Designing a nanobody against a beech Suppressor of forked domain protein

A lone tyrosine stands out in a largely helical, glutamate-rich patch of the target, a Suppressor of forked domain-containing protein from Fagus sylvatica. Every structure and binding verdict here comes from computation, not experiment.

Target sequence: MAEDVPQNPTTSSAFDSNSDDEAQQKAELQTLETKLSSNPSNYDAHVQYIKLLRKMGELEKLRQAREAMSELFLLAPYMWQEWAKDEASLTTRSEAVDAIKKLYE

Starting nanobody sequence: QVQLVESGGGLVQAGGSLRLSCAASRSTSGFLRMGWYRQAPGKQRELVADIIMAFLPDYADSVKGRFTIARDNAKNTAYLQMNSLKPEDTAVYYCNAKYGRGGRLELWGQGTQVTVSS

Predicted complex (target, then binder):
Amino acid sequence: MAEDVPQNPTTSSAFDSNSDDEAQQKAELQTLETKLSSNPSNYDAHVQYIKLLRKMGELEKLRQAREAMSELFLLAPYMWQEWAKDEASLTTRSEAVDAIKKLYE
Amino acid sequence: QVQLVESGGGLVQAGGSLRLSCAASRSTSGFLRMGWYRQAPGKQRELVADIIMAFLPDYADSVKGRFTIARDNAKNTAYLQMNSLKPEDTAVYYCNAKYGRGGRLELWGQGTQVTVSS
């Protein structure tokens, strides 16, 4: 299992769930966004971007990144399947939020 | 209610530059696309430029190399830098945003006039 951040002497990094992990993930995310800005056709960078966004729970960016990738590439079947599964979960939660907002308008 | 407010339009000589801004009244991080359309008298509204997220821009052929779109979600604003302006660029410029699943929901600004004199 990969170590998230080298830091103070700790017996195991598997128990480290602090802001250093989030900061490292955000820095990696920004690196991927820069790479994609420089080369929007970098397929592997798009795959890595989606994977990281999903891991971080960046659900709105994840949806946007999948929409963008589907416009640029022919997606493999597993990508469509994962997208559909995630959207079913997000749609249920999002529909409840949207319904509540509509009542208060 | 979410609103888009354009600014930066005006009168400019041919060859000049303008920078349009489009400020949203709420966070733009959920917008799939933001962009600019324009409508000249007697013509249909046409896409000028849009940007997916903050890093995937697209341009109408007539403005490529002259216009640059950028988006700053920290400021909830999109920008259109317009260089080497021509009289043909004279139009009302509208900010647009697309959001929701599949970009199915849409917002429009009120428009800002750009007039390029010879």

That tyrosine is the target's Tyr49. The starting nanobody has no reliably modelled position on the target. Each candidate is made from the best design so far and compared with it.

Candidate 1, F31S, is predicted to impair binding. It trades an aromatic ring in the binder's CDR1 loop for a small hydroxyl group. Neither version docks convincingly, so contacts cannot explain the result, and Phe31 stays.

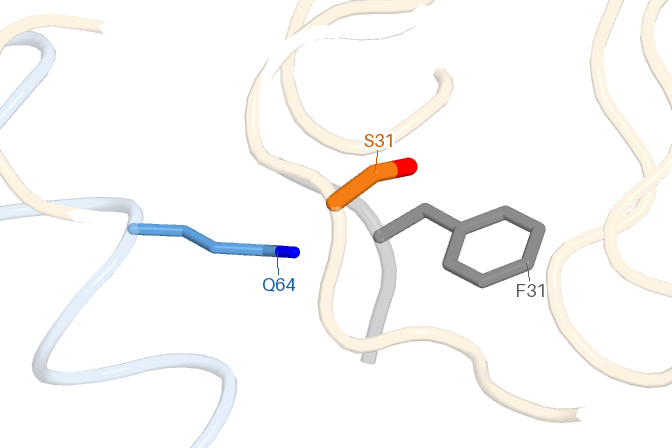
F31S near target Gln64, with the old side chain in gray, the new one in orange and the target in blue. Each close-up shows one of several predicted models, with close polar atoms joined by dashes; only those that persist from model to model count as bonds in the text.

Candidate 2, S29P/R101S, is predicted to diminish binding. Proline stiffens CDR1, while serine removes a positive charge from CDR3. With no dependable pose before or after, neither change can be singled out, and both are dropped.

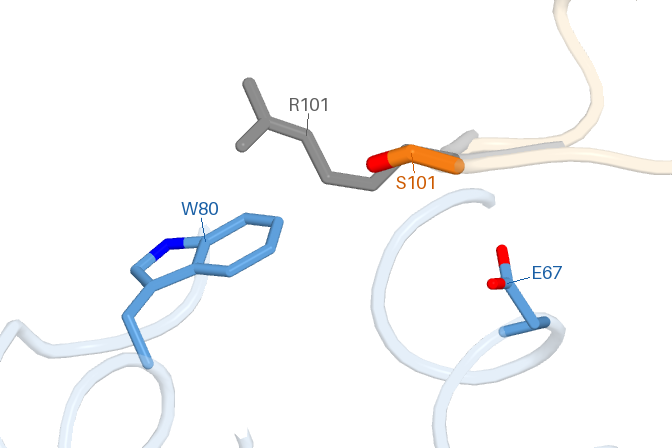
R101S with target Glu67 and Trp80, the old binder overlaid on the new pose.

Candidate 3 makes S29T, which is predicted to be harmful. Threonine keeps the CDR1 hydroxyl and adds a methyl branch. The binder's placement remains uncertain, leaving the cause unknown, and Ser29 is retained.

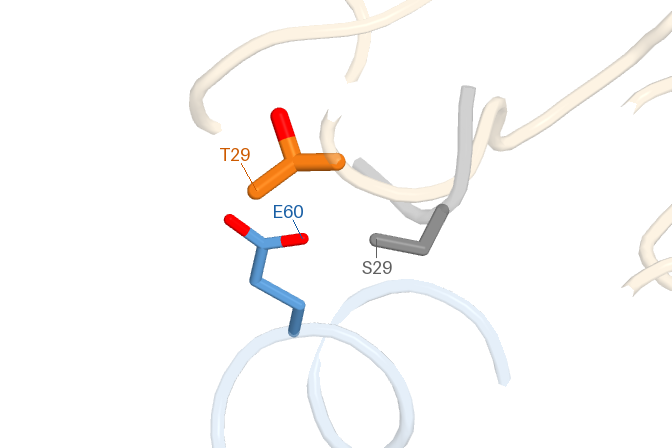
S29T with target Glu60.

In candidate 4, I52T/F55W is predicted to impair binding. One CDR2 side chain becomes smaller and more polar, and the other gains a larger ring system. No trustworthy contacts exist to interpret, and the starting design stands.

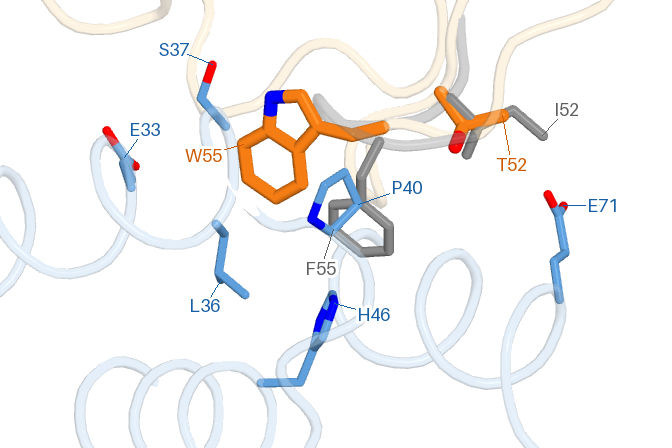
I52T/F55W with target Glu33, Leu36, Ser37, Pro40, His46 and Glu71, the old binder overlaid on the new pose.

Candidate 5, R101Q, is predicted to be harmless, with binding about unchanged. The arginine version has no settled pose, and the neutral glutamine in CDR3 only grazes target Glu67, Glu87, Glu95, Ala99 and Lys102. Such light contact apparently adds little, and the change is not kept.

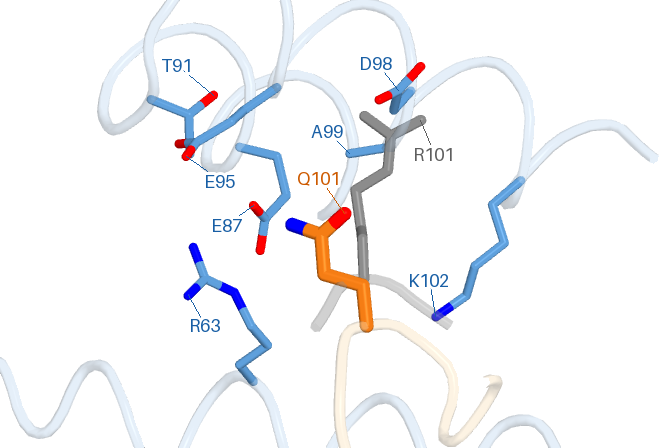
R101Q with target Arg63, Glu87, Thr91, Glu95, Asp98, Ala99 and Lys102.

Candidate 6, M53R/F55L, is predicted to diminish binding. CDR2 gains a charge in place of a hydrophobic side chain and loses an aromatic ring. Neither design has a reliable pose to show which matters, and the pair is discarded.

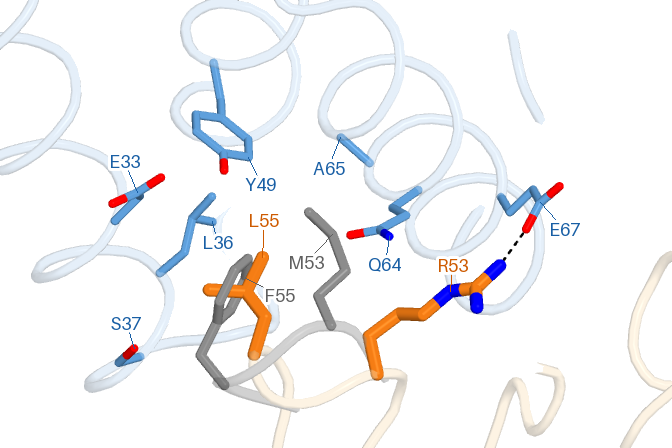
M53R/F55L with target Glu33, Leu36, Ser37, Tyr49, Gln64, Ala65 and Glu67.

Candidate 7, L56I/G102H, is predicted to improve binding. A defined pose now appears, with Ile56 in CDR2 resting against target Leu36 and Pro40, and His102 in CDR3 brushing target Glu67 and Glu71. A branched hydrocarbon plausibly suits the nonpolar leucine and proline surface, but the changes arrive together and neither can take sole credit. This becomes the best design so far.

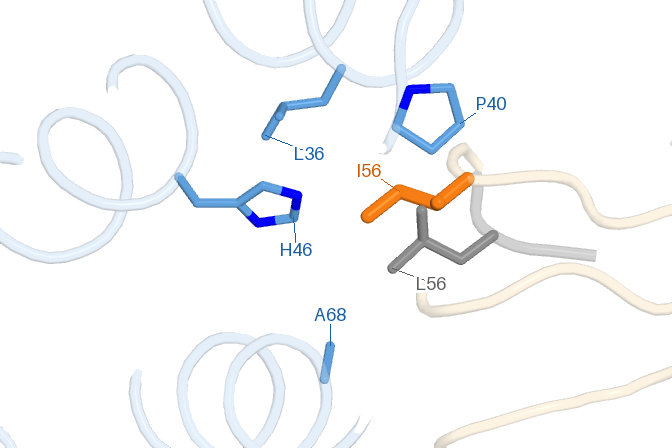
L56I with target Leu36, Pro40, His46 and Ala68.

Candidate 8 brings M53V/P57L and is predicted to impair binding severely. Beforehand, the binder's Met53 lies against target Tyr49, Lys61, Gln64 and Ala65, and its Pro57 meets target Ser37. Afterwards, no pose can be trusted. Valine may be too short to replace methionine, or CDR2 may need the rigidity of proline. Neither change is kept.

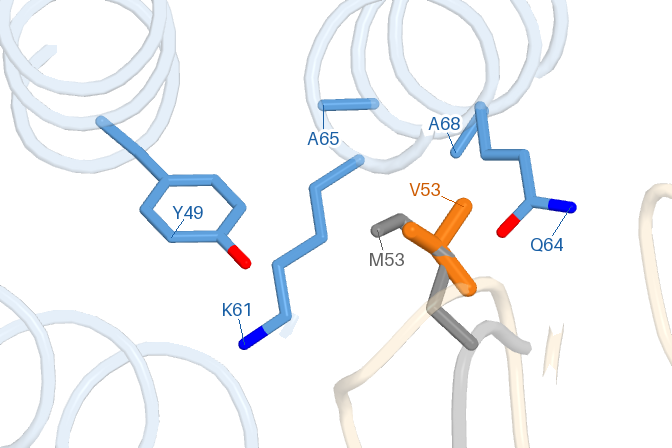
M53V with target Tyr49, Lys61, Gln64, Ala65 and Ala68.

In candidate 9, R104K is predicted to be harmless but no help. Arg104 in CDR3 only skims target Lys102 and Leu103, and the replacement makes no lasting contact. A swap that preserves charge at the edge of the interface probably has little to disturb. The binder keeps Arg104.

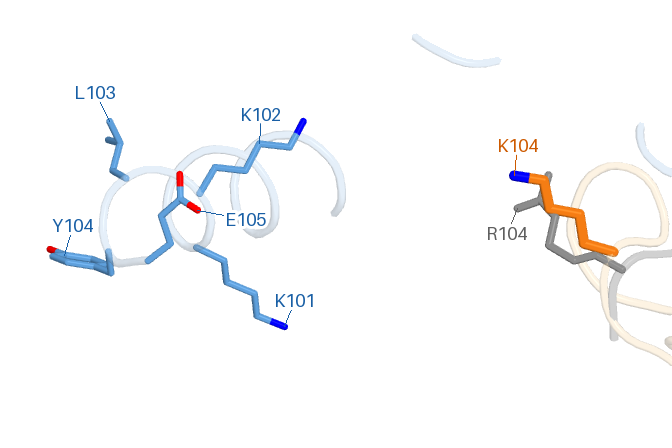
R104K with target Lys101, Lys102, Leu103, Tyr104 and Glu105.

Candidate 10, F55I, is predicted to diminish binding. The binder's Phe55 packs against target Glu33, Leu36 and Tyr49 and makes a backbone hydrogen bond to Ser37, whereas the isoleucine version has no dependable pose. Both side chains are hydrophobic, which suggests that the size and flat shape of the ring matter. Phe55 stays.

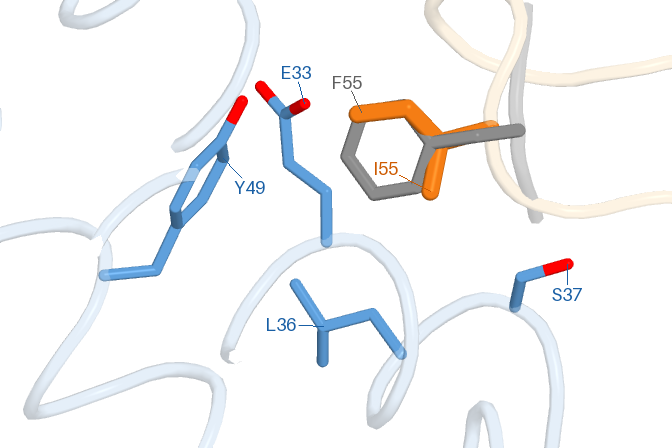
F55I with target Glu33, Leu36, Ser37 and Tyr49.

Candidate 11, F55N/H102K, is predicted to be very harmful. A small polar amide replaces the ring beside target Leu36 and Tyr49, and lysine replaces the histidine that lightly touches target Glu67 and Glu71. The pose becomes uncertain. Lost ring packing would agree with F55I, though the lysine may contribute, and both changes are dropped.

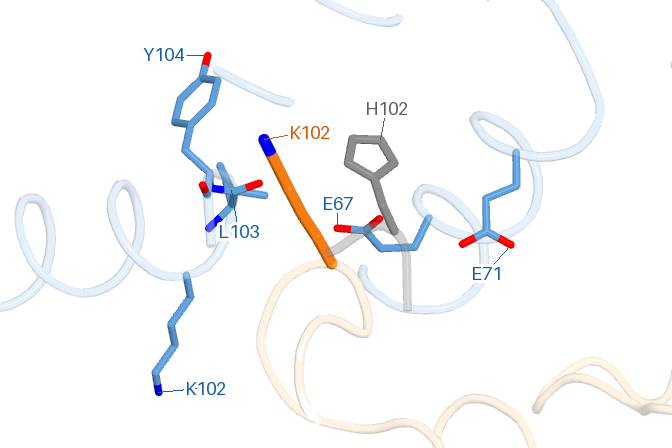
H102K with target Glu67, Glu71, Lys102, Leu103 and Tyr104, the variant overlaid on the earlier pose.

Candidate 12 makes S29P alone, which is predicted to diminish binding sharply. The binder's Ser29 has a backbone hydrogen bond to target Gln64, and the proline version no longer docks convincingly. Proline lacks an amide hydrogen and restricts the backbone, so it may break that bond or distort CDR1. Ser29 remains.

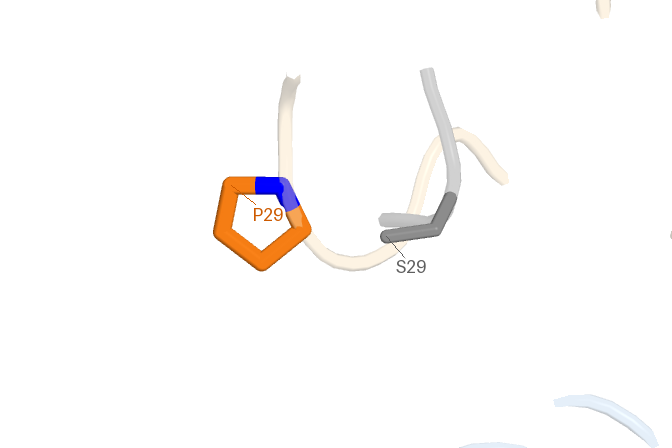
S29P overlaid on the earlier pose, with no target residue near enough to draw.

In candidate 13, M53Y/F55Y is predicted to impair binding greatly. Both original CDR2 residues press on target Tyr49, and with two tyrosines in their place no reliable pose remains. A rigid ring may crowd the space beside target Gln64 and Ala65, or the added hydroxyls may be costly to bury. The pair is set aside.

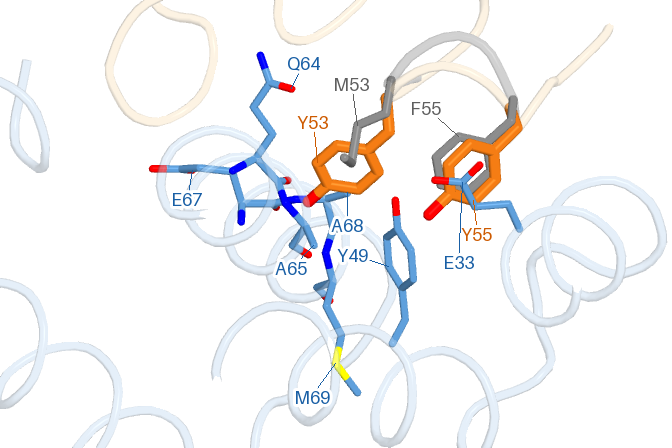
M53Y/F55Y with target Glu33, Tyr49, Gln64, Ala65, Glu67, Ala68 and Met69, the variant overlaid on the earlier pose.

Candidate 14, P57T/R104Q, is predicted to be strongly harmful. The binder gives up the proline resting on target Ser37 and a charge near target Lys102 and Leu103, and its placement becomes unclear. Both candidates that replace Pro57 fare badly, hinting that it shapes CDR2, although each carries a second change. The best design so far is unchanged.

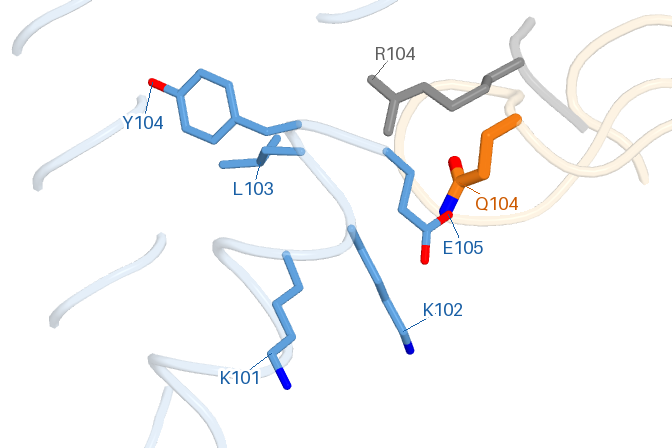
R104Q with target Lys101, Lys102, Leu103, Tyr104 and Glu105, the variant overlaid on the earlier pose.

Candidate 15, L32F/H102G, is predicted to boost binding greatly. Leu32 in CDR1 touches target Gln64 and Glu67, and the larger Phe32 extends that contact along the helix to Ala68 and Glu71. In CDR3, the restored Gly102 exchanges histidine's glancing contacts for a backbone hydrogen bond to target Ser70.

The pose also shifts. The binder's Lys98 gains a salt bridge to target Glu71, and its Gly100 gains a backbone hydrogen bond to target Glu67. Its Met53 leaves target Lys61 and reaches Ala68, while its Ser29 loses the bond to target Gln64. The broad ring and the glycine may together let the loops settle closer to the helix, though their shares cannot be separated. Both changes are carried forward.

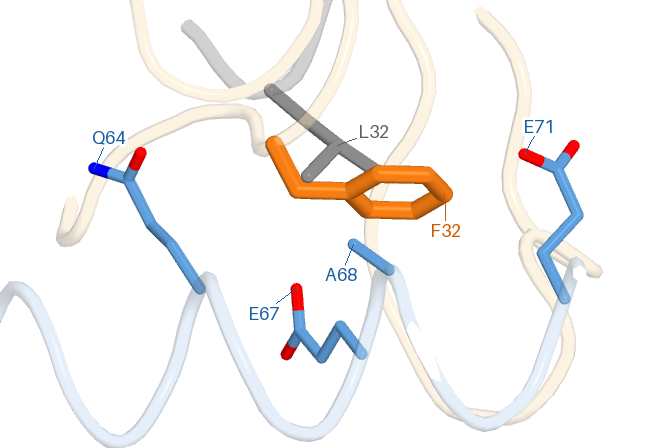
L32F with target Gln64, Glu67, Ala68 and Glu71.

Candidate 16 brings F31M/G100I and is predicted to impair binding severely. The binder's Phe31 only grazes target Gln64, while its Gly100 bonds through the backbone to target Glu67. The variant has no settled pose. A branched side chain could block the close approach of CDR3, although losing the CDR1 ring may also matter. Neither change is kept.

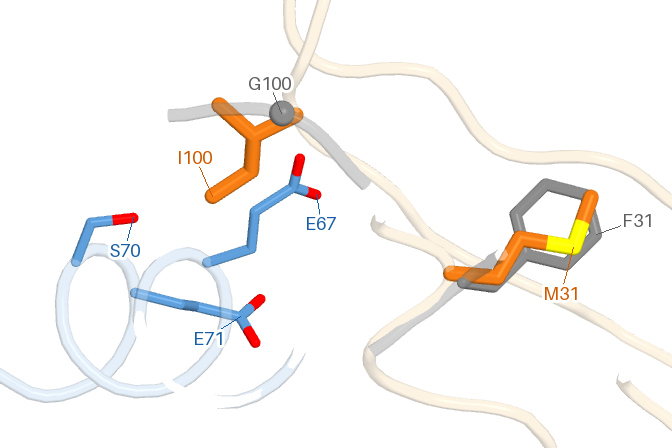
F31M/G100I with target Glu67, Ser70 and Glu71.

In candidate 17, S29A/F55Y is predicted to diminish binding sharply. The binder's Ser29 now merely skims target Glu60, Arg63 and Gln64, while its Phe55 still sits against target Glu33, Leu36 and Tyr49. The variant cannot be placed reliably. A poorly accommodated tyrosine hydroxyl would also fit candidate 13, but neither case isolates it. Both changes are dropped.

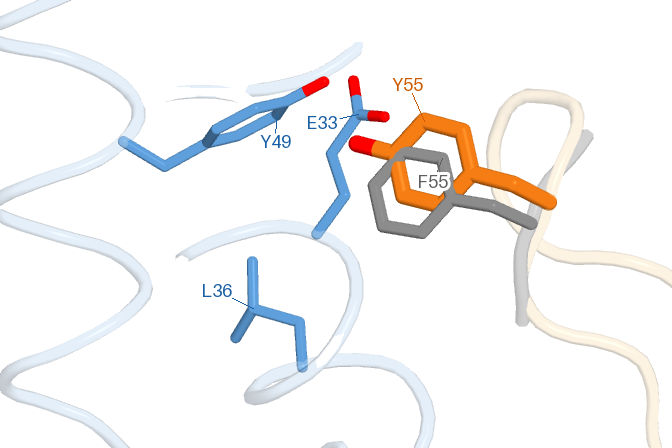
F55Y with target Glu33, Leu36 and Tyr49, the variant overlaid on the earlier pose.

Candidate 18, F32S/G100P, is predicted to be very harmful. The binder's Ser32 still touches target Glu67 and Ala68 and hydrogen bonds to Glu71, but covers less of the helix than the ring. Its Pro100 leans on target Glu67 and Glu71 without glycine's backbone bond.

Elsewhere, the binder's Ser29 gains contact with target Glu60, and its Ser29 and Asn73 form hydrogen bonds with target Gln64. However, CDR3 loses the Lys98 salt bridge to target Glu71, the Arg101 contact with target Trp83 and the Gly102 bond to target Ser70. The new contacts apparently cannot repay these losses, and the pair is discarded.

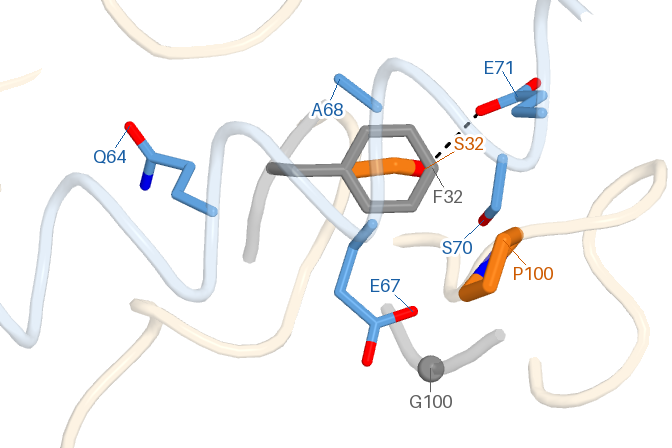
F32S/G100P with target Gln64, Glu67, Ala68, Ser70 and Glu71.

Candidate 19, A54G, is predicted to improve binding. Neither alanine nor glycine at this CDR2 position touches the target consistently, so contacts do not explain the gain. Glycine allows backbone angles that alanine disfavors, which might ease the turn between the binder's Met53 and Phe55. The change is kept.

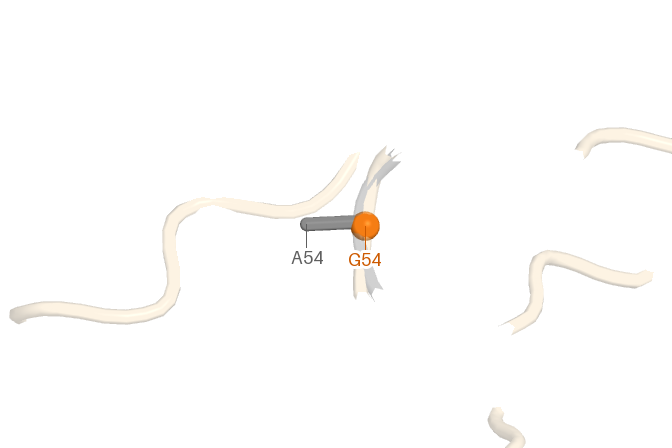
A54G, with no target residue near enough to draw.

Candidate 19 is the best design overall. It differs from the start by L32F/A54G/L56I, a combination predicted to improve binding greatly, and its interface is modelled with confidence.

Final nanobody sequence: QVQLVESGGGLVQAGGSLRLSCAASRSTSGFFRMGWYRQAPGKQRELVADIIMGFIPDYADSVKGRFTIARDNAKNTAYLQMNSLKPEDTAVYYCNAKYGRGGRLELWGQGTQVTVSS

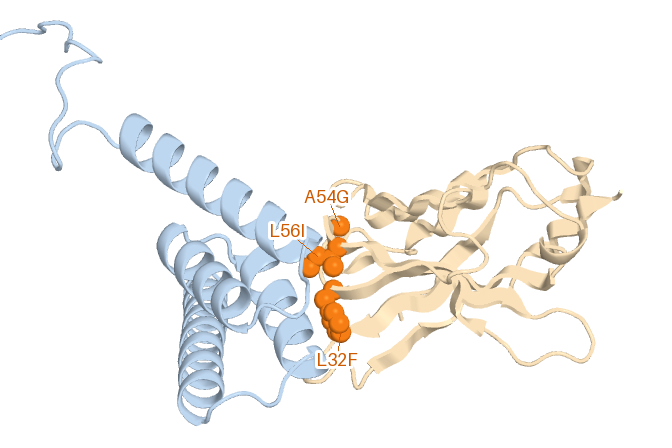
The whole final complex, with the target in pale blue, the binder in pale orange and the side chains that differ from the start as orange spheres.

The predictions favor a hydrophobic CDR2 fitted around target Tyr49 and Leu36. The binder's flexible Met53 reaches target Tyr49, Gln64, Ala65 and Ala68, while its Phe55 lays a plain aromatic ring against target Glu33, Leu36 and Tyr49 and bonds through the backbone to Ser37. Glycine is preferred to alanine between them. Branched hydrocarbons flank this core, with binder Ile56 on target Leu36 and Pro40, and binder Ile52 on target Leu72.

Along the target helix from Gln64 to Glu71, the favored binder offers a broad ring at Phe32 and positive charges at Arg33 and Lys98, both paired with target Glu71. Its Gly100 and Gly102 bring the CDR3 backbone within bonding distance of target Glu67 and Ser70, and its long Arg101 lies against target Trp80 and Trp83. Several of these roles rest on the modelled structure alone.

The predictions argue directly against proline at binder position 29 and isoleucine at 55. On the weaker evidence of paired changes, they also disfavor polar groups at 55, replacing Met53 or Pro57, shrinking Phe32, and adding a side chain at Gly100.